Interviewer: The starting design is an 87-residue minibinder against a bacterial glyoxalase/bleomycin resistance protein/dioxygenase.

The target sequence is: MLSYLFIGANDVERSAAFYKAILTPLGYRHDREEHYCFYLPDCADKSNGPGSVHISQPFNGEPATPGNGMMPAFRADSRHKVDQVHKAGLDSGGSDEGPPGTREAYTPDFYVAYLRDPEGNKLAVFFSG

The binder starts as: GNLEILEYITDEEDPDYFEIVLKFKDYTFYADNELGKADFFDLSSPPLTEKDYKELLREIREMAKEYGDEHLKNAAEALERWWKRNN

Computed backbone of the complex, before any changes:
């Protein structure tokens, strides 16, 4: 299991607003002390999850850049939720990287949408039934 | 009615702050206000139907009026904005 993911941002508030909009419908809550931490309520540890998402400036003080080829995927529990999350991402400063649907290269049960966050990081939301 | 409040969190140092989890029939919702803007989120898998939306909105407003609850009133307004944005 993945303990946590750290997603760097140059504008932390803008990035966190995007992740709040897409992760809250998936059951995440968040903590906003020094930086944003999105966590699943049943996790053992808010900071370490499993499954937590941290939004902050990079620790080394250099600008955040998107990692080419990096794509975290978030599981939804229905096709409707995939559609809803994708729209919420577009409405909250993200951009479309692939609309909700099936893909010929994947099984018919795999329903996926792709987004970029406001910093340009690619991500997926999917349902596999 | 069908409306149940599962969580209700406020902050004495910020009178606008709230976090509310609502259960309505088989739906679950989350509403909060962190920075003076109330937000509303659908946590459920089944899509909220227009009929259930109207009933939910009415029940939140009735409860807000019955208890004089400004946070529930603001959550109802956030629900309206969310519905219009998604429908």
């Amino acid at each position: 299991m993945l303990s946590y993911l750290f997603i760097g941002a140059n504008d932390v508030e803008r990035s966190a607003a995007f992740y709040k909009a897409i992760l809250t419908p998936l059951g995440y809550r968040h903590d906003r002390e020094e930086h944003y931490c999105f966590y699943l309520p049943d996790c053992a540890d808010k900071s370490n999850g499993p499954g937590s998402v941290h939004i902050s400036q990079p620790f080394n003080g250099e600008p955040a850049t998107p990692g080419n080829g990096m794509m975290p995927a978030f599981r939804a529990d229905s096709r409707h939720k995939v559609d809803q999350v994708h729209k919420a991402g577009l409405d909250s400063g993200g951009s479309d990287e692939g609309p909700p649907g099936t893909r010929e290269a994947y099984t018919p049960d795999f329903y996926v949408a792709y987004l970029r966050d406001p910093e340009g990081n690619k991500l997926a939301v999917f349902f596999s039934g | 009615g069908n409306l149940e409040i599962l969580e209700y969190i406020t902050d004495e140092e910020d009178p606008d702050y709230f976090e509310i989890v609502l259960k309505f029939k088989d739906y679950t919702f989350y509403a909060d206000n962190e920075l003076g803007k109330a937000d509303f989120f659908d946590l459920s898998s089944p899509p909220l139907t227009e009929k259930d939306y109207k009933e939910l909105l009415r029940e939140i407003r009735e409860m807000a009026k019955e208890y004089g609850d400004e946070h529930l009133k603001n959550a109802a307004e956030a629900l309206e904005r969310w519905w219009k944005r998604n429908n």

How does it sit?

Designer: Every structure and outcome here is computed rather than measured. The binder lays its sheet against the target, with Tyr30, Phe41 and Leu43 covering a patch around target Thr24. Its Glu7 and Glu19 form salt bridges with target Arg29, and its Asp32 and Glu34 with target Lys20. Binder residues Asp42 to Pro47 follow the target from Asp77 to Gln84.

Interviewer: The first trial is Y30G, removing a binder ring that rests against target Thr24 and Arg29. Would you keep the variant or drop it?

Designer: Drop it; predicted binding suffers badly. No reliable pose remains. Glycine probably both empties that contact and destabilizes the strand.

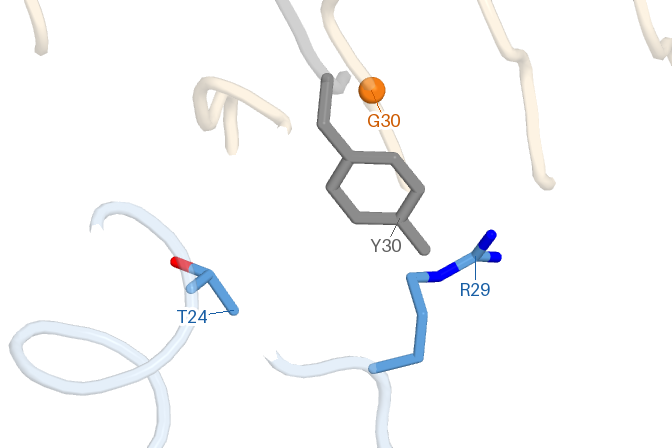
Y30G beside target Thr24 and Arg29, with the old side chain gray, the new residue orange and the target's residues blue. In every panel, a dashed line is a polar contact in that particular model; a bond that most other predictions lack is treated as absent in the text.

Interviewer: Next come D32E, L35K, I60L and R85A. Asp32 pairs with target Lys20, Leu35 grazes target Arg32, Ile60 has no lasting contact, and Arg85's backbone hydrogen-bonds to target Lys87. How does this look for binding?

Designer: Poor; modelled binding deteriorates. Glu32 and Ala85 preserve the old bonds. Lys35 pairs with target Glu13 but sits near the target's positive Arg32, and binder Asp42 loses its hydrogen bond to target Gln84. The repulsion or the lost bond could be responsible.

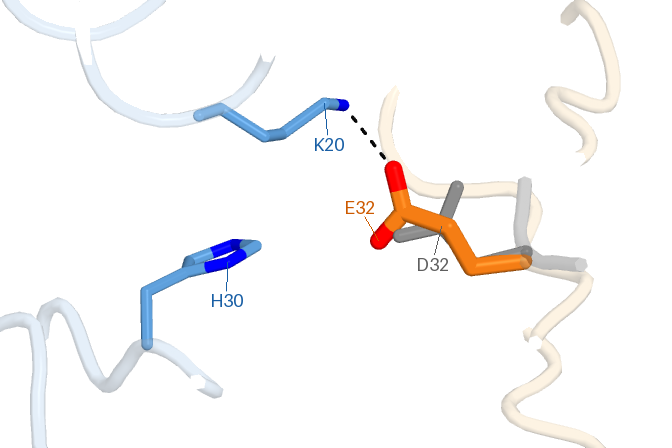
D32E with target Lys20 and His30.

Interviewer: L35I and R85K alter two of those positions again, alongside D42N. Asp42 hydrogen-bonds to target Gln84 and, through its backbone, to target Lys81. Is binding tightened or loosened?

Designer: Greatly loosened, by the look of the prediction. The binder has no dependable placement. All three mutations are conservative, but only D42N changes charge, which makes it a suspect.

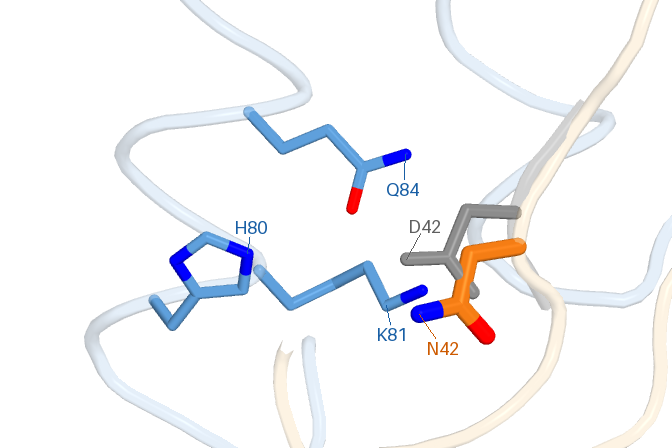
D42N with target His80, Lys81 and Gln84.

Interviewer: Consider E7A, F41L and D42R. Glu7 pairs with target Arg29, Phe41 covers target Lys20, Thr24 and Pro25, and Asp42 holds target Lys81 and Gln84. Is this an improvement in binding?

Designer: No, a large predicted regression, with no convincing pose. Removing a salt bridge, shrinking an aromatic residue and reversing a charge could each contribute.

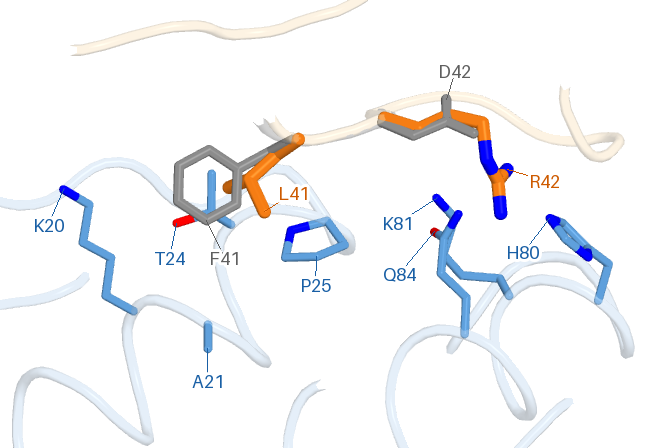
F41L and D42R laid onto the earlier design's pose, near target Lys20, Thr24, Pro25, Lys81 and Gln84.

Interviewer: Now E34R, D42A, L43A and P47R. Besides Asp42's bonds, these involve Glu34's links to target Lys20 and His30, Leu43's packing against target Thr24 and Pro25, and Pro47's against target His80. I'm curious whether the target is bound more firmly.

Designer: No, far less firmly in the model, which cannot settle on a complex. Arginine may repel target Lys20 while the alanines strip away contact, but the effects cannot be separated.

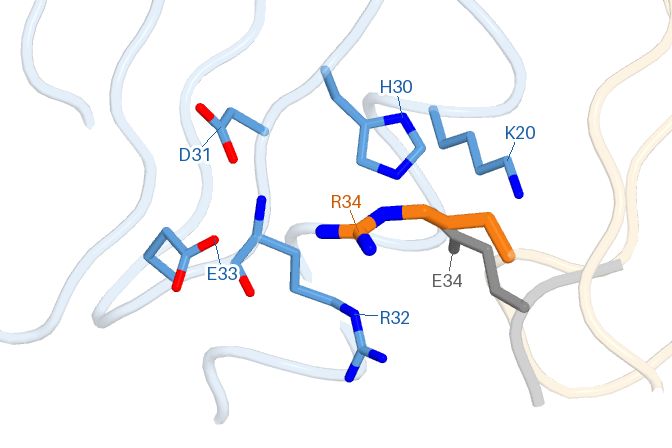
E34R laid onto the earlier design's pose, near target Lys20, His30 and Arg32.

Interviewer: P46E replaces a loop proline that only brushes target His80. Is it expected to increase affinity?

Designer: Yes, an increase is expected, and this becomes the current lead. Glu46 still only brushes that histidine, but binder Ser45 gains a backbone hydrogen bond to target Ser78. Packing slips between Glu34 and target His30, and between Leu43 and target Thr24. Releasing proline's constraint may let the loop settle better.

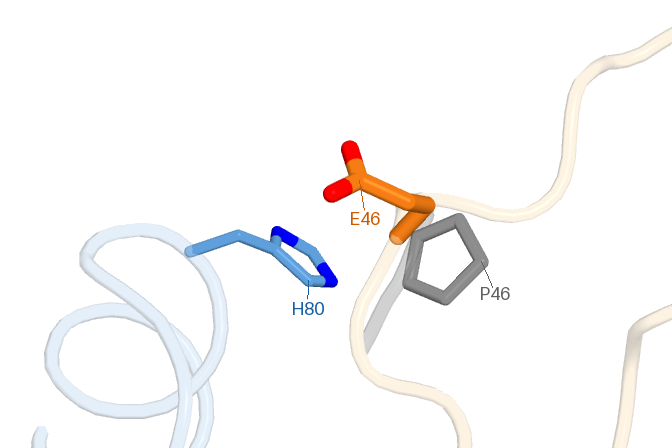
P46E beside target His80.

Interviewer: On that lead come E7Q, D32M, D42N and R85K. Glu7 and Asp32 pair with target Arg29 and Lys20, Asp42 bonds to target Lys81 and Gln84, and Arg85 to target Lys87. Keep or drop?

Designer: Drop it; computed binding suffers severely, and the pose becomes uncertain. Neutralizing three acids probably weakens attraction to this lysine- and arginine-rich surface.

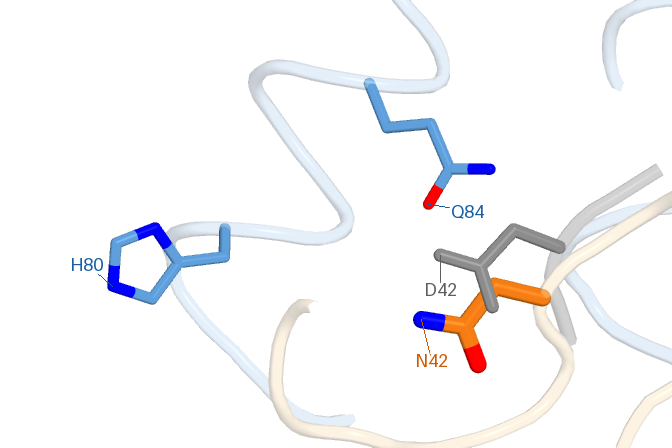
D42N with target His80 and Gln84.

Interviewer: F41M, D42N and L43Q change consecutive residues. Phe41 covers the target's Thr24 patch, Asp42 makes its two hydrogen bonds, and Leu43 now just skims target Thr24, Pro25 and Lys81. How does binding look?

Designer: Very poor; it deteriorates sharply in the prediction, leaving no trustworthy pose. Losing the flat ring or the neighboring charge could explain it, though no mutation is isolated.

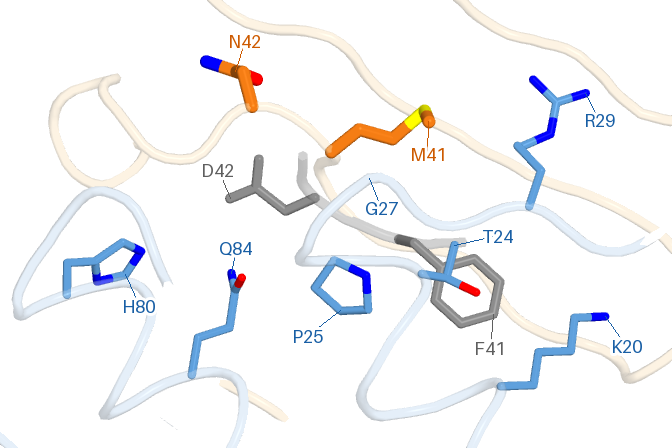
F41M and D42N laid onto the earlier design's pose, near target Lys20, Thr24, Pro25 and Gln84.

Interviewer: Take E7D, I9A and D32Q. Glu7 pairs with target Arg29, which Ile9 lightly touches, and Asp32 pairs with target Lys20. Tightened or loosened?

Designer: Loosened, going by the model. Both salt bridges disappear: Asp7 is probably too short, and Gln32 lacks the charge. Ala9 makes no stable contact. Target Arg32 also loses the salt bridge from binder Asp11 and the packing from binder Tyr17 that it has in the current lead.

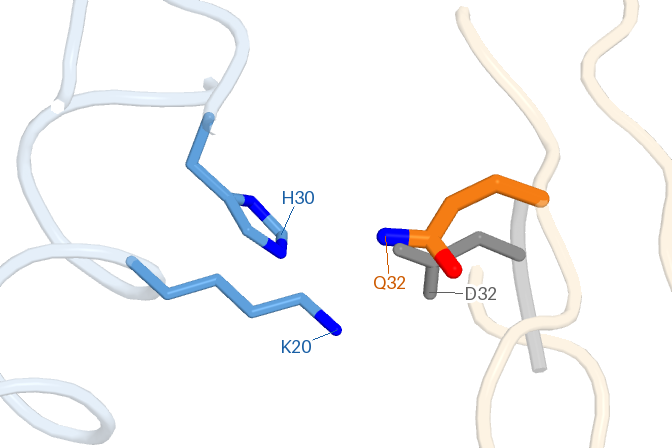
D32Q with target Lys20 and His30.

Interviewer: Next are D11E, Y30F, D32E and E34R. Asp11 pairs with target Arg32, Tyr30 lies against target Thr24 and Arg29, and Asp32 and Glu34 share target Lys20, with Glu34 also bonding to target His30. Does binding improve?

Designer: No, a regression is predicted. Phe30 and Glu32 retain their contacts, and Arg34 hydrogen-bonds to target His30. However, the salt bridges from positions 11 and 34 go, as does Asp42's bond to target Gln84. Those losses seem likelier causes than the ring change.

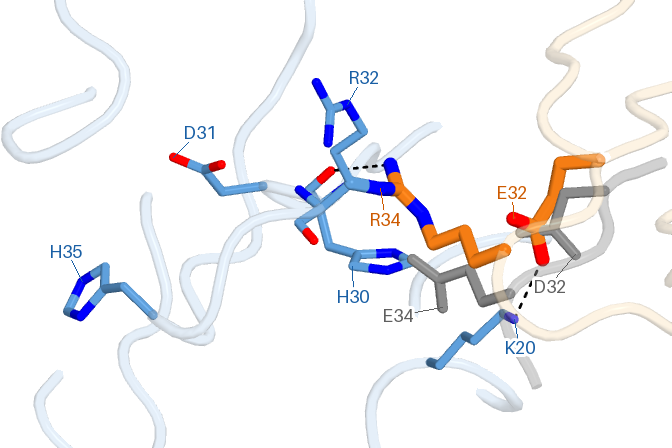
E34R and D32E near target Lys20, His30 and Arg32.

Interviewer: E19Q, D32H and E34T replace one acid paired with target Arg29 and two paired with target Lys20. Is the target held more firmly than by the current lead?

Designer: No, much less firmly, as computed. His32 hydrogen-bonds to target Lys20, while Gln19 and Thr34 merely graze target Arg29 and His30. Asp42 now reaches target Gln84 through its backbone instead. Neutral polar groups appear to be poor substitutes for those three salt bridges.

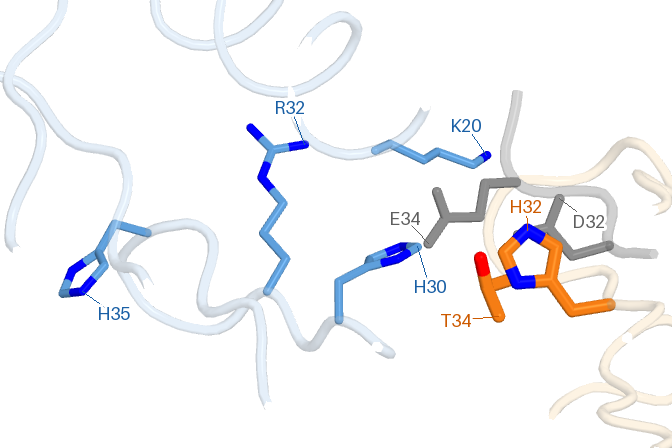
E34T and D32H near target Lys20, His30 and Arg32.

Interviewer: E7A alone removes one of the acids paired with target Arg29. Is affinity expected to increase?

Designer: No; a decrease is expected. Ala7 has no persistent contact. As a single mutation, this suggests Glu7's salt bridge matters even with binder Glu19 still present.

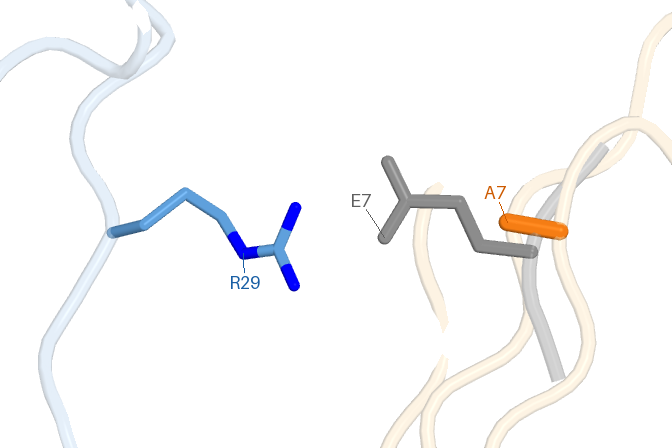
E7A beside target Arg29.

Interviewer: Then E7T, Y17L, Y30L and E34M. Glu7 pairs with target Arg29, Tyr17 leans on target Arg32, Tyr30 covers target Thr24 and Arg29, and Glu34 holds target Lys20 and His30. Would you keep this one?

Designer: Drop it; predicted binding suffers heavily, and no clear docking emerges. Two rings and two acids are probably too much to give up together.

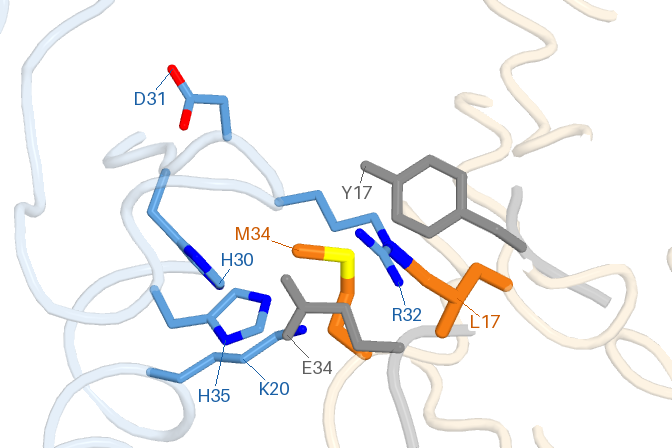
E34M and Y17L near target Lys20, His30 and Arg32.

Interviewer: What about N2K, D11N, L35F and L43Q? In the current lead, Asn2 and Leu35 lack stable contacts, Asp11 pairs with target Arg32, and Leu43 skims target Thr24, Pro25 and Lys81. How does that look?

Designer: Promising: modelled binding improves, and all four carry forward. Gln43 hydrogen-bonds to the backbone of target Thr24, Phe35 brushes target Glu13, Arg32 and Tyr36, and Lys2 and Asn11 have no regular partner. Glu34 and Asp42 gain packing against target His30 and Gln84, while Tyr17 and Phe41 lose theirs against target Arg32 and Pro25.

Exchanging a loose hydrophobic contact for a hydrogen bond may help, though it cannot take sole credit. L43Q also appears in the earlier setback with F41M and D42N, which now points toward those companions.

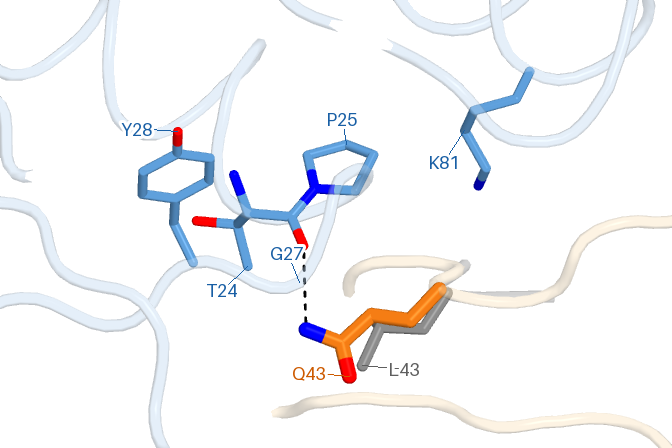
L43Q near target Thr24, Pro25 and Lys81.

Interviewer: Now Y30F, Y67R and R85H. Tyr30 rests on target Thr24 and Arg29, Tyr67 has no lasting target contact, and Arg85's backbone bonds to target Lys87. Is binding tightened or loosened?

Designer: Tightened, by the look of the prediction, so this becomes the current lead. Phe30 preserves the packing, suggesting the hydroxyl is dispensable, and Arg67 finds no stable partner. His85 hydrogen-bonds to target Lys87 and Asp91 and nestles against the latter. That is a plausible source of the gain, but it is not isolated.

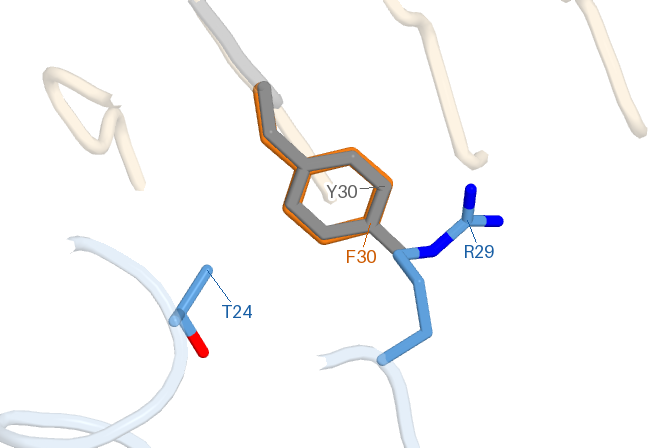
Y30F with target Thr24 and Arg29.

Interviewer: Consider E19L, F30L, D32L and P47R. Glu19 and Asp32 pair with target Arg29 and Lys20, Phe30 covers target Thr24 and Arg29, and Pro47 meets target His80. Does this represent an improvement?

Designer: No, a regression in computed binding. Leu19 lies against target Arg29, Leu30 keeps only target Thr24, and Leu32 hardly reaches target Lys20 and His30. Arg47 adds a hydrogen bond to target His80, apparently too little to offset two salt bridges and the ring.

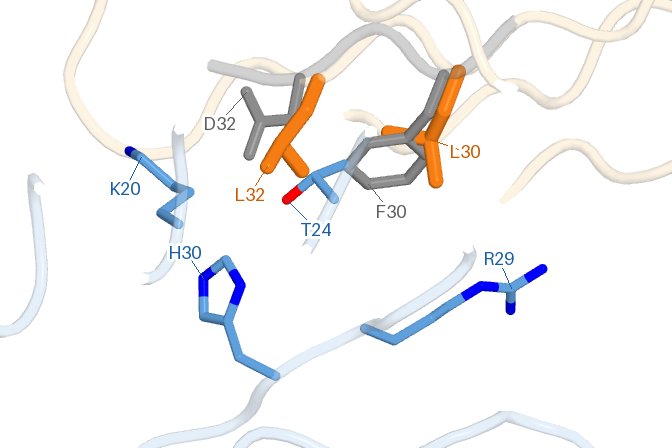
F30L and D32L with target Lys20, Thr24, Arg29 and His30.

Interviewer: Take E19Q, F35Y, D42A and P47M. Glu19 pairs with target Arg29, Phe35 grazes target Glu13 and Tyr36, Asp42 holds target Lys81 and Gln84, and Pro47 touches target His80. Is higher affinity expected?

Designer: No; a large decrease is expected. Without a credible pose, contacts cannot explain it, though losing the acids at 19 and 42 fits earlier setbacks.

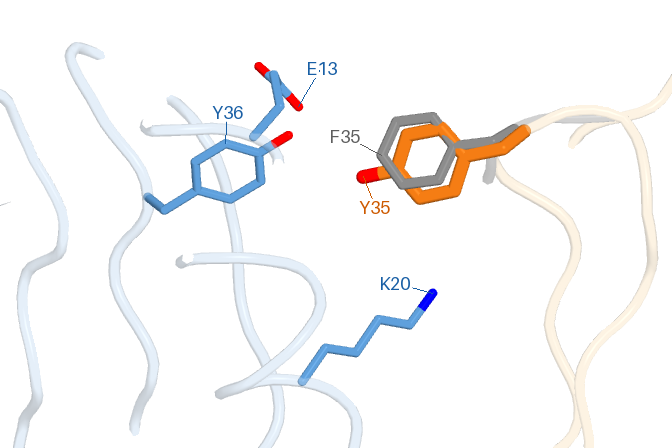
F35Y laid onto the earlier design's pose, near target Glu13, Lys20 and Tyr36.

Interviewer: Which design comes out best overall?

Designer: The one carrying P46E, then N2K, D11N, L35F and L43Q, then Y30F, Y67R and R85H. It is predicted to bind far better than the start, with a confidently modelled interface.

Its sequence is: GKLEILEYITNEEDPDYFEIVLKFKDYTFFADNEFGKADFFDQSSEPLTEKDYKELLREIREMAKERGDEHLKNAAEALERWWKHNN

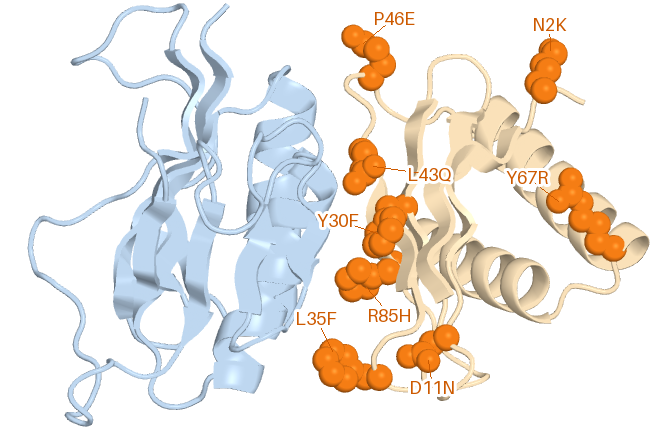
The whole final complex, with the target pale blue, the binder pale orange and side chains that differ from the start as orange spheres.

Interviewer: What does this target want from a binder?

Designer: The predictions favor acids around an aromatic center. Binder Glu7 and Glu19 meet target Arg29, while Asp32, Glu34 and Asp39 surround target Lys20. Between them, a ring at binder position 30, phenylalanine or tyrosine, joins Phe41 over target Thr24.

Further along, they favor hydrogen bonds: Asp42 to target Lys81 and Gln84, Gln43 to the backbone of target Thr24, Ser44 to target Lys81, Ser45 to target Asp77 and Ser78, and His85 to target Lys87 and Asp91. Glutamate beats proline at binder position 46, while Pro47 stays against target His80.

They disfavor removing the ring at 30 and neutralizing or reversing the acids facing target Lys20 and Arg29, although binder Asp11 appears expendable. Every variant replacing binder Asp42 lacks a reliable pose, so it looks worth keeping, even though it is never changed alone.